Fitting an antibody Fv to a helix-turn-helix domain

Burying a greasy side chain is usually rewarding, but burying a charge or an amide means replacing the water it gives up. The helices and connecting loop at this site mix all three, so how can one antibody surface suit them all? The target is a helix-turn-helix domain-containing protein from Bradyrhizobium.

Target sequence: MMRRANEIDGIIGANLRFYRLMREMTQEQLGLAVGLSFQQIQKYEKALNRVAVSTLLDISKALDIPMVLFWTERQSAQSVTLEGREAQLPDAF

Starting Fv: VH: EVQLVESGGGLVQPGGSLRLSCAASEFTISSAAMSWVRQAPGKGLEWVSVIYRDGSTYYADSVKGRFTISRDNSKNTLYLQMNSLRAEDTGVYYCARLGFMEKAYWGQGTLVTVSS VL: DIQMTQSPSSLSASVGDRVTITCQASQDISDDLNWYQQKPGKAPKLLIFDADKLVTGVPSRFSASGSGTDFTFTISSLQPEDIATYYCHQFAKNPQTFGQGTRLEIK

All structures and effects here come from computation, and none from experiment. HC and LC mark the antibody's heavy and light chains, and numbering runs sequentially along each chain. Every mutant is compared with the template, the best design so far.

Problem: HC D54, in CDR-H2, only grazes target Q29. What does D54Q do?

Solution: Predicted binding is stronger, and this mutant becomes the template. The glutamine brushes target M25 as well as Q29. A longer, neutral amide may sit more easily there than a carboxylate.

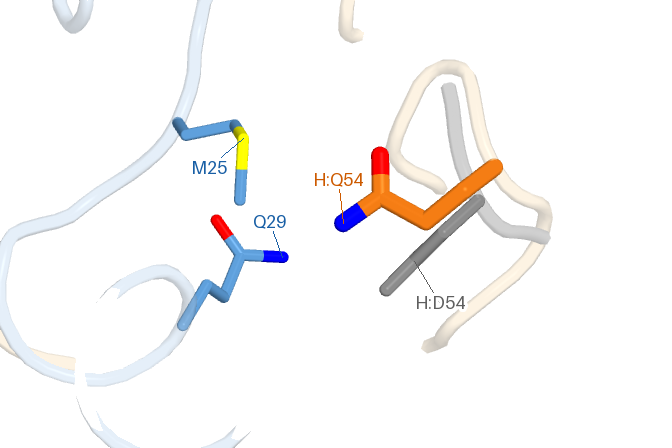
HC D54Q near target M25 and Q29, with the old side chain gray, the new one orange and the target's residues blue. Only one of the repeated predictions is pictured each time, with dashes for its possible hydrogen bonds; the text follows the consensus of the predictions, so the two can differ.

Problem: HC M101, in CDR-H3, lies against target F18, L21, M22 and L82, while LC D50, in CDR-L2, forms a salt bridge with target R17. What if HC M101W and LC D50Y come together?

Solution: The mutant underperforms badly in silico and is dropped. No reliable pose emerges. Crowding by tryptophan or loss of the salt bridge could be responsible.

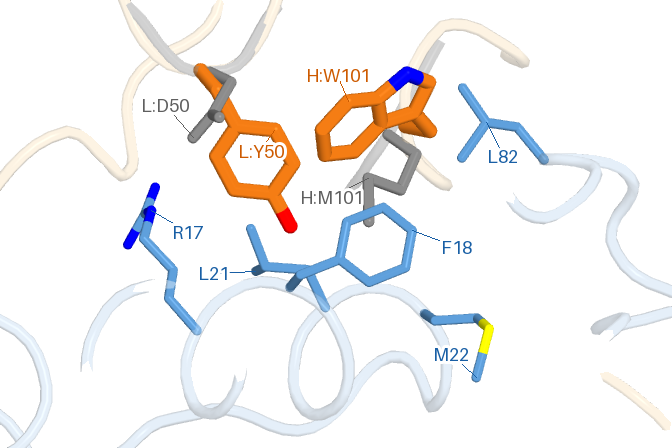
HC M101W and LC D50Y laid onto the earlier pose, with target R17, F18, L21, M22 and L82.

Problem: HC R97, in CDR-H3, pairs its charge with target E24. How does R97L fare?

Solution: The modelled interaction gets weaker, so arginine stays. The pose becomes uncertain, plausibly because leucine offers the glutamate no countercharge.

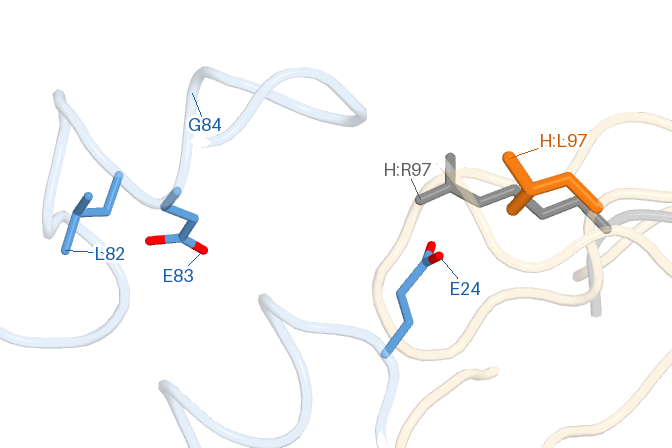
HC R97L with target E24, L82, E83 and G84.

Problem: LC D32, in CDR-L1, makes salt bridges to target R17 and R20. What follows from D32N?

Solution: By the model, the mutant is less likely to bind, and it is set aside. Its placement is unsure. Asparagine preserves the shape, so the missing charge is the likely cause.

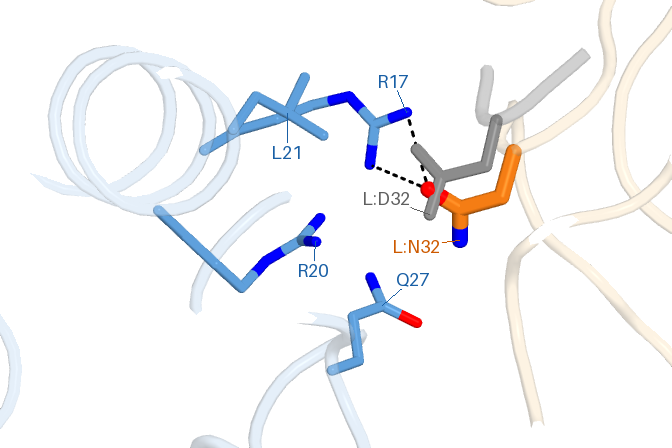
LC D32N with target R17, R20, L21 and Q27.

Problem: LC K93, in CDR-L3, rests against target F38. What happens with K93P?

Solution: Predicted binding is much weaker, and the template stands. The model finds no convincing arrangement. Proline restricts the backbone and removes its amide hydrogen, which may distort the loop.

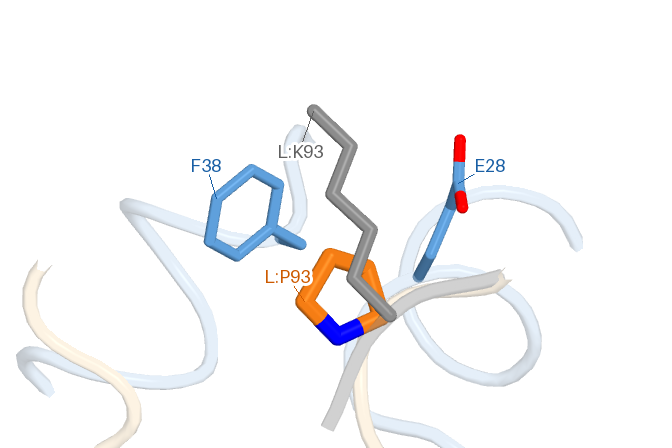
LC K93P laid onto the earlier pose, with target E28 and F38.

Problem: HC F27, in CDR-H1, has no consistent contact in the template, while LC F91, in CDR-L3, leans on target L21. What do HC F27D and LC F91A do together?

Solution: The pair is computed to be highly unfavorable and is discarded. No trustworthy complex results. Alanine may leave a gap beside target L21, but losing HC F27 could also unsettle its own loop.

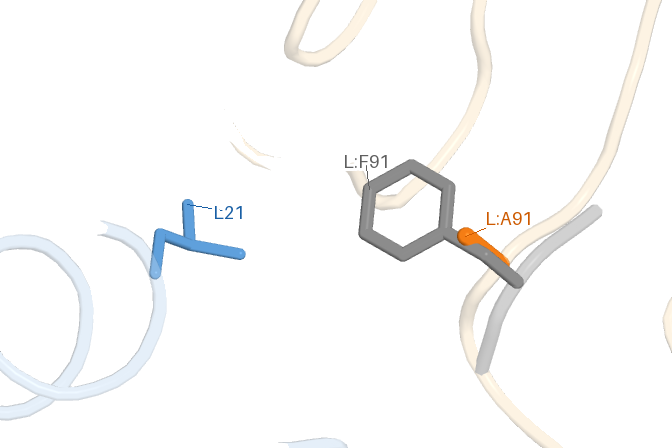
LC F91A beside target L21.

Problem: Return to LC K93, against target F38. What about K93I?

Solution: This mutant outperforms the template in silico and replaces it. Isoleucine holds no consistent target contact, and HC M101 loses target L82, so the contacts do not explain the gain.

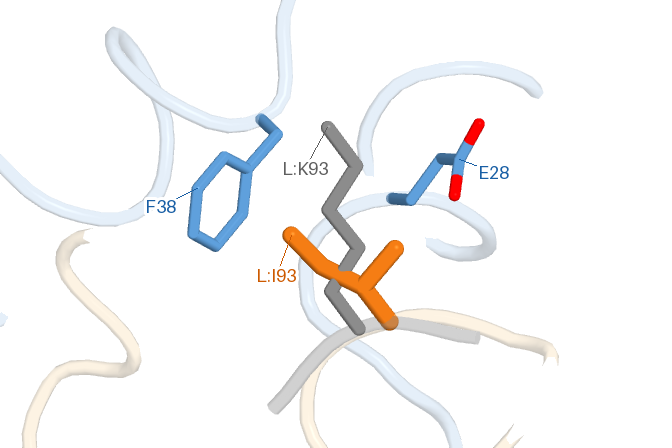
LC K93I with target E28 and F38.

Problem: HC Y58, in CDR-H2, just skims target Q29. What does Y58T change?

Solution: The modelled interaction gets stronger, and the substitution is kept. Threonine also skims Q29, but contacts shift elsewhere. HC F100 reaches target T26, and LC D28 and I29 gain backbone hydrogen bonds to target Q42 and Q27, respectively, while HC R53 loses its bond to the backbone of target R23. Perhaps the smaller residue lets the Fv settle differently.

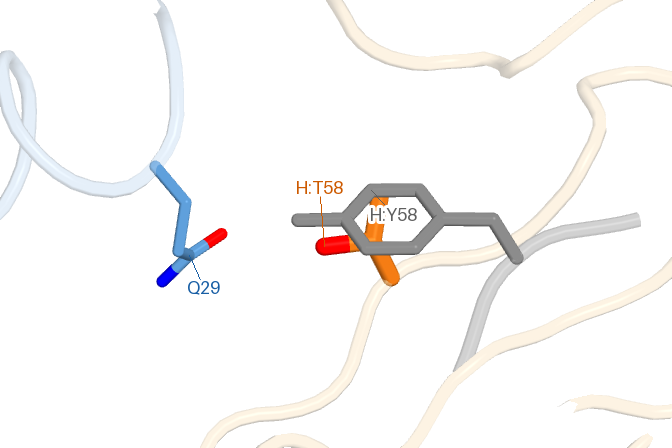
HC Y58T near target Q29.

Problem: HC E102, in CDR-H3, makes no lasting contact with the target. How does E102D fare?

Solution: Predicted binding is far weaker, so glutamate remains. Aspartate makes no lasting contact either, but HC F100 trades target M25 and T26 for F18 and M22, and HC M101 loses target L21. The longer side chain may help position the loop.

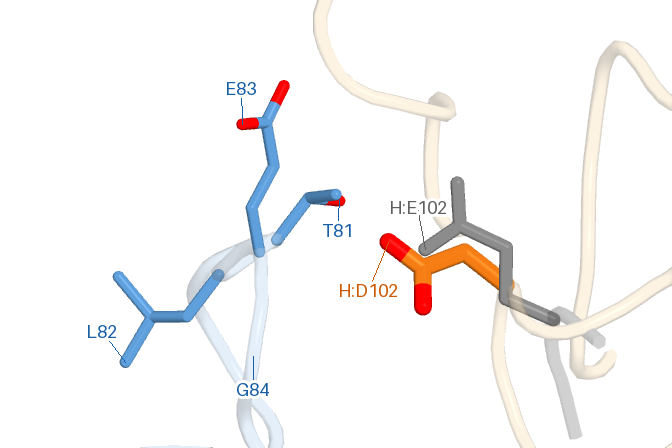
HC E102D with target T81, L82, E83 and G84.

Problem: HC F100, in CDR-H3, covers target L21, E24, M25 and T26. LC I29, in CDR-L1, has a backbone hydrogen bond to target Q27. What comes of HC F100M with LC I29P?

Solution: The model makes this mutant much less likely to bind, and it is not kept. Methionine retains only target E24 and M25. Proline keeps the backbone bond, but LC A92 slips off target Q27, and LC S30 gains target R17 and Q42. Lost aromatic coverage is a plausible cause, though either substitution could contribute.

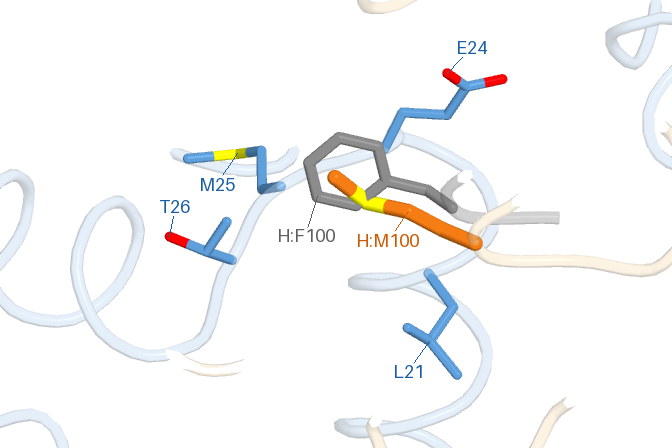
HC F100M with target L21, E24, M25 and T26.

Problem: HC M101 now nestles against target F18, L21 and M22. What does M101L do?

Solution: It underperforms in silico, leaving the template unchanged. Leucine touches only L21, probably because its branched side chain lacks methionine's reach.

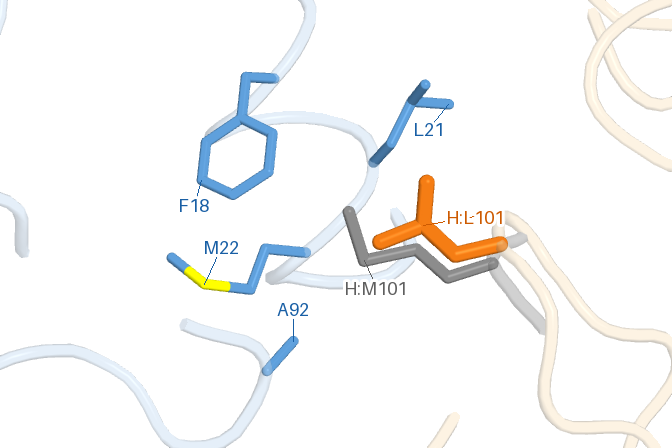
HC M101L with target F18, L21, M22 and A92.

Problem: HC Q54 now lightly touches target A62, and LC N94, in CDR-L3, has a backbone hydrogen bond with target E28. What about HC Q54D plus LC N94Y?

Solution: The modelled interaction gets much weaker, and neither is retained. The model cannot place the Fv with assurance. Q54D undoes an earlier gain and tyrosine may crowd target E28, but their shares cannot be separated.

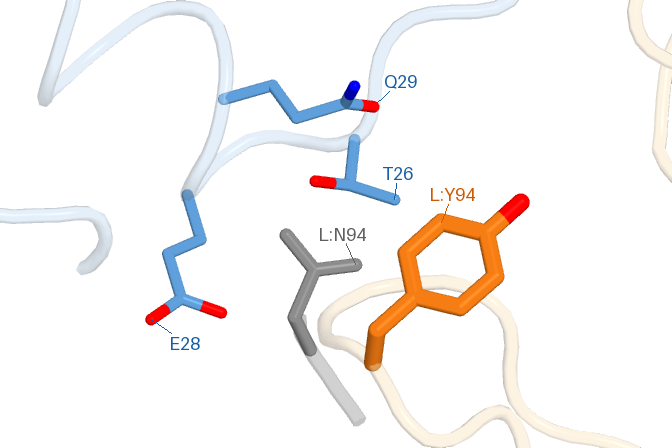
LC N94Y with target T26, E28 and Q29.

Problem: Take HC M101, against target F18, L21 and M22, and LC N94, bonded to target E28. What if HC M101L accompanies LC N94D?

Solution: Predicted binding is stronger, and both enter the template. Leucine contacts target L21 and M22. Aspartate keeps the backbone bond and adds a hydrogen bond to target Q29, despite sitting near the like charge of target E28. Since M101L alone was unfavorable, the credit appears to belong to N94D, possibly through that new bond.

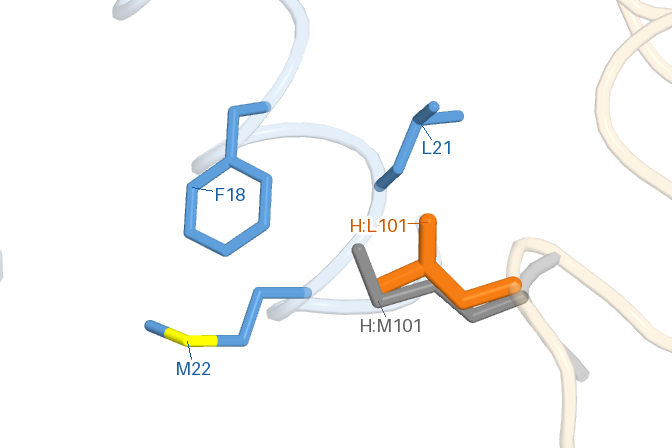
HC M101L with target F18, L21 and M22.

Problem: HC S56, in CDR-H2, hydrogen-bonds to target Q29. LC D28, in CDR-L1, has a backbone bond to target Q42 and a salt bridge to target K46. How do HC S56A and LC D28E fare?

Solution: Predicted binding is essentially unchanged, so the template stays. Alanine loses the hydrogen bond, glutamate preserves the aspartate's interactions, and HC R97 gains a salt bridge to target E86. The effects may be small or may cancel.

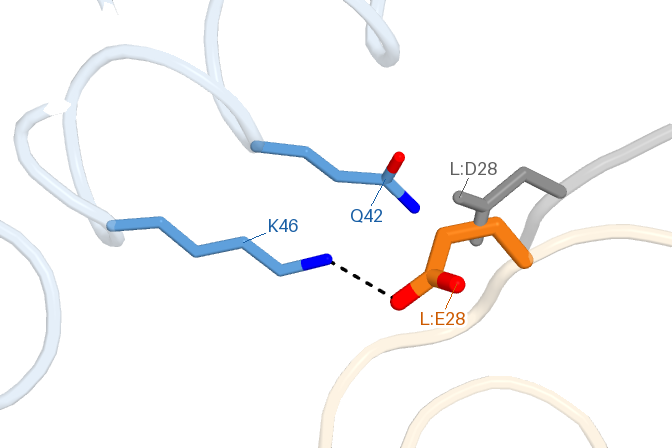
LC D28E with target Q42 and K46.

Problem: LC D94 hydrogen-bonds with target E28 and Q29, close to the former's negative charge. What does D94L do?

Solution: It is computed to be very unfavorable, and aspartate stays. No dependable pose remains. Leucine removes the repulsion, but its side chain cannot hydrogen-bond, which seems to matter more here.

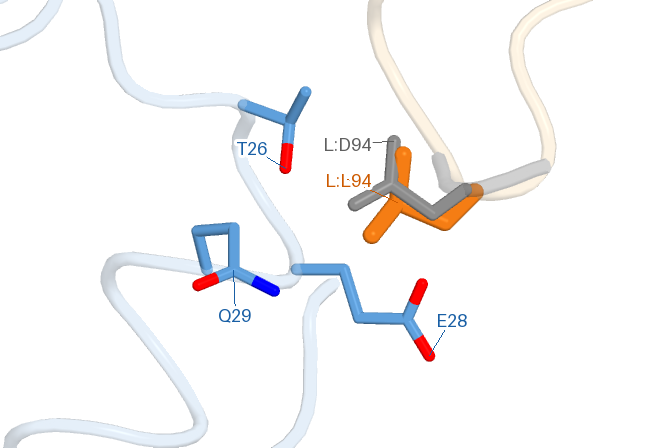
LC D94L laid onto the earlier pose, with target T26, E28 and Q29.

Problem: LC D50 still pairs with target R17. What happens with D50S?

Solution: The mutant is less likely to bind, by the model, and is passed over. Serine only grazes target R17 and L21. LC I29 and D32 lose their bonds to target Q27, and LC D94 its bond to target Q29, suggesting that the salt bridge steadies the whole light chain.

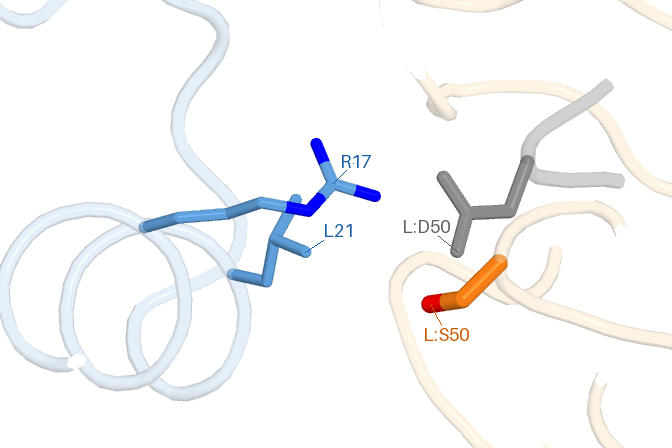
LC D50S with target R17 and L21.

Problem: LC F91 sits against target L21. What does F91R bring?

Solution: The modelled interaction gets weaker, so phenylalanine stays. Arginine gives up the L21 contact and lands near target R17 and R20, where repulsion is likely. The same light-chain bonds to target Q27 and Q29 disappear.

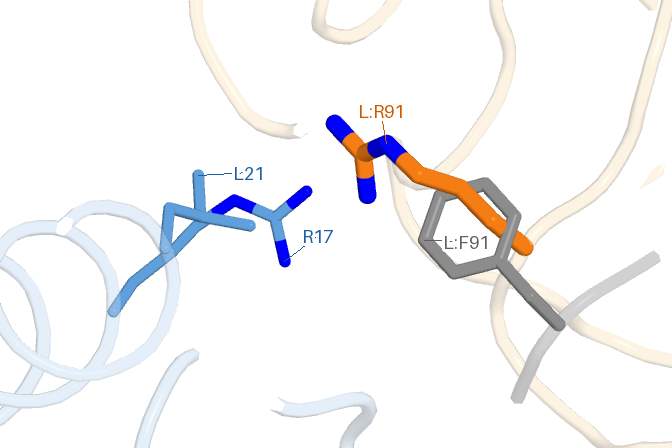
LC F91R with target R17 and L21.

The best design carries HC D54Q, Y58T and M101L with LC K93I and N94D. It far outperforms the starting Fv in silico, with a confidently predicted interface in which HC Q54 hydrogen-bonds to target Q29 and LC I93 lies against target E28 and F38.

Final Fv: VH: EVQLVESGGGLVQPGGSLRLSCAASEFTISSAAMSWVRQAPGKGLEWVSVIYRQGSTTYADSVKGRFTISRDNSKNTLYLQMNSLRAEDTGVYYCARLGFLEKAYWGQGTLVTVSS VL: DIQMTQSPSSLSASVGDRVTITCQASQDISDDLNWYQQKPGKAPKLLIFDADKLVTGVPSRFSASGSGTDFTFTISSLQPEDIATYYCHQFAIDPQTFGQGTRLEIK

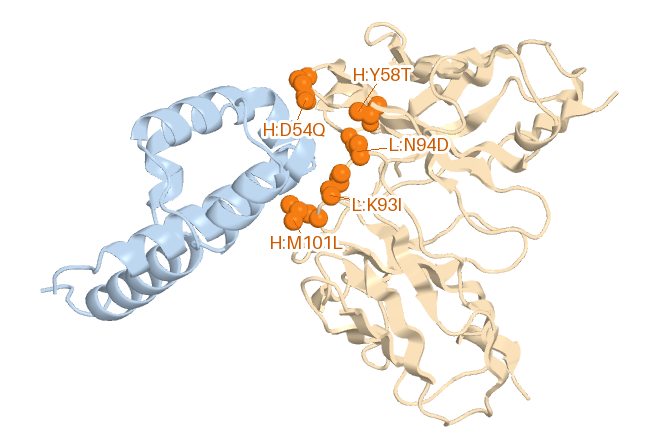
The final complex, with the target pale blue, the binder pale orange and side chains that differ from the start as orange spheres.

What does this target want? The predictions favor acids at LC 32 and 50 facing target R17 and R20, an acid at LC 28 by target K46, and arginine at HC 97 opposite target E24. They favor hydrophobic cover for target L21, M22 and M25, supplied by HC F100, LC F91 and methionine or leucine at HC 101, with leucine succeeding only alongside LC D94. Around target Q29, they prefer glutamine at HC 54, threonine at HC 58 and aspartate at LC 94, while isoleucine suits LC 93.

They argue against neutralizing the salt bridges to target R17, R20 and E24, placing positive charge at LC 91, putting proline at LC 93 or leucine at LC 94, and shortening HC E102, even though it has no lasting target contact.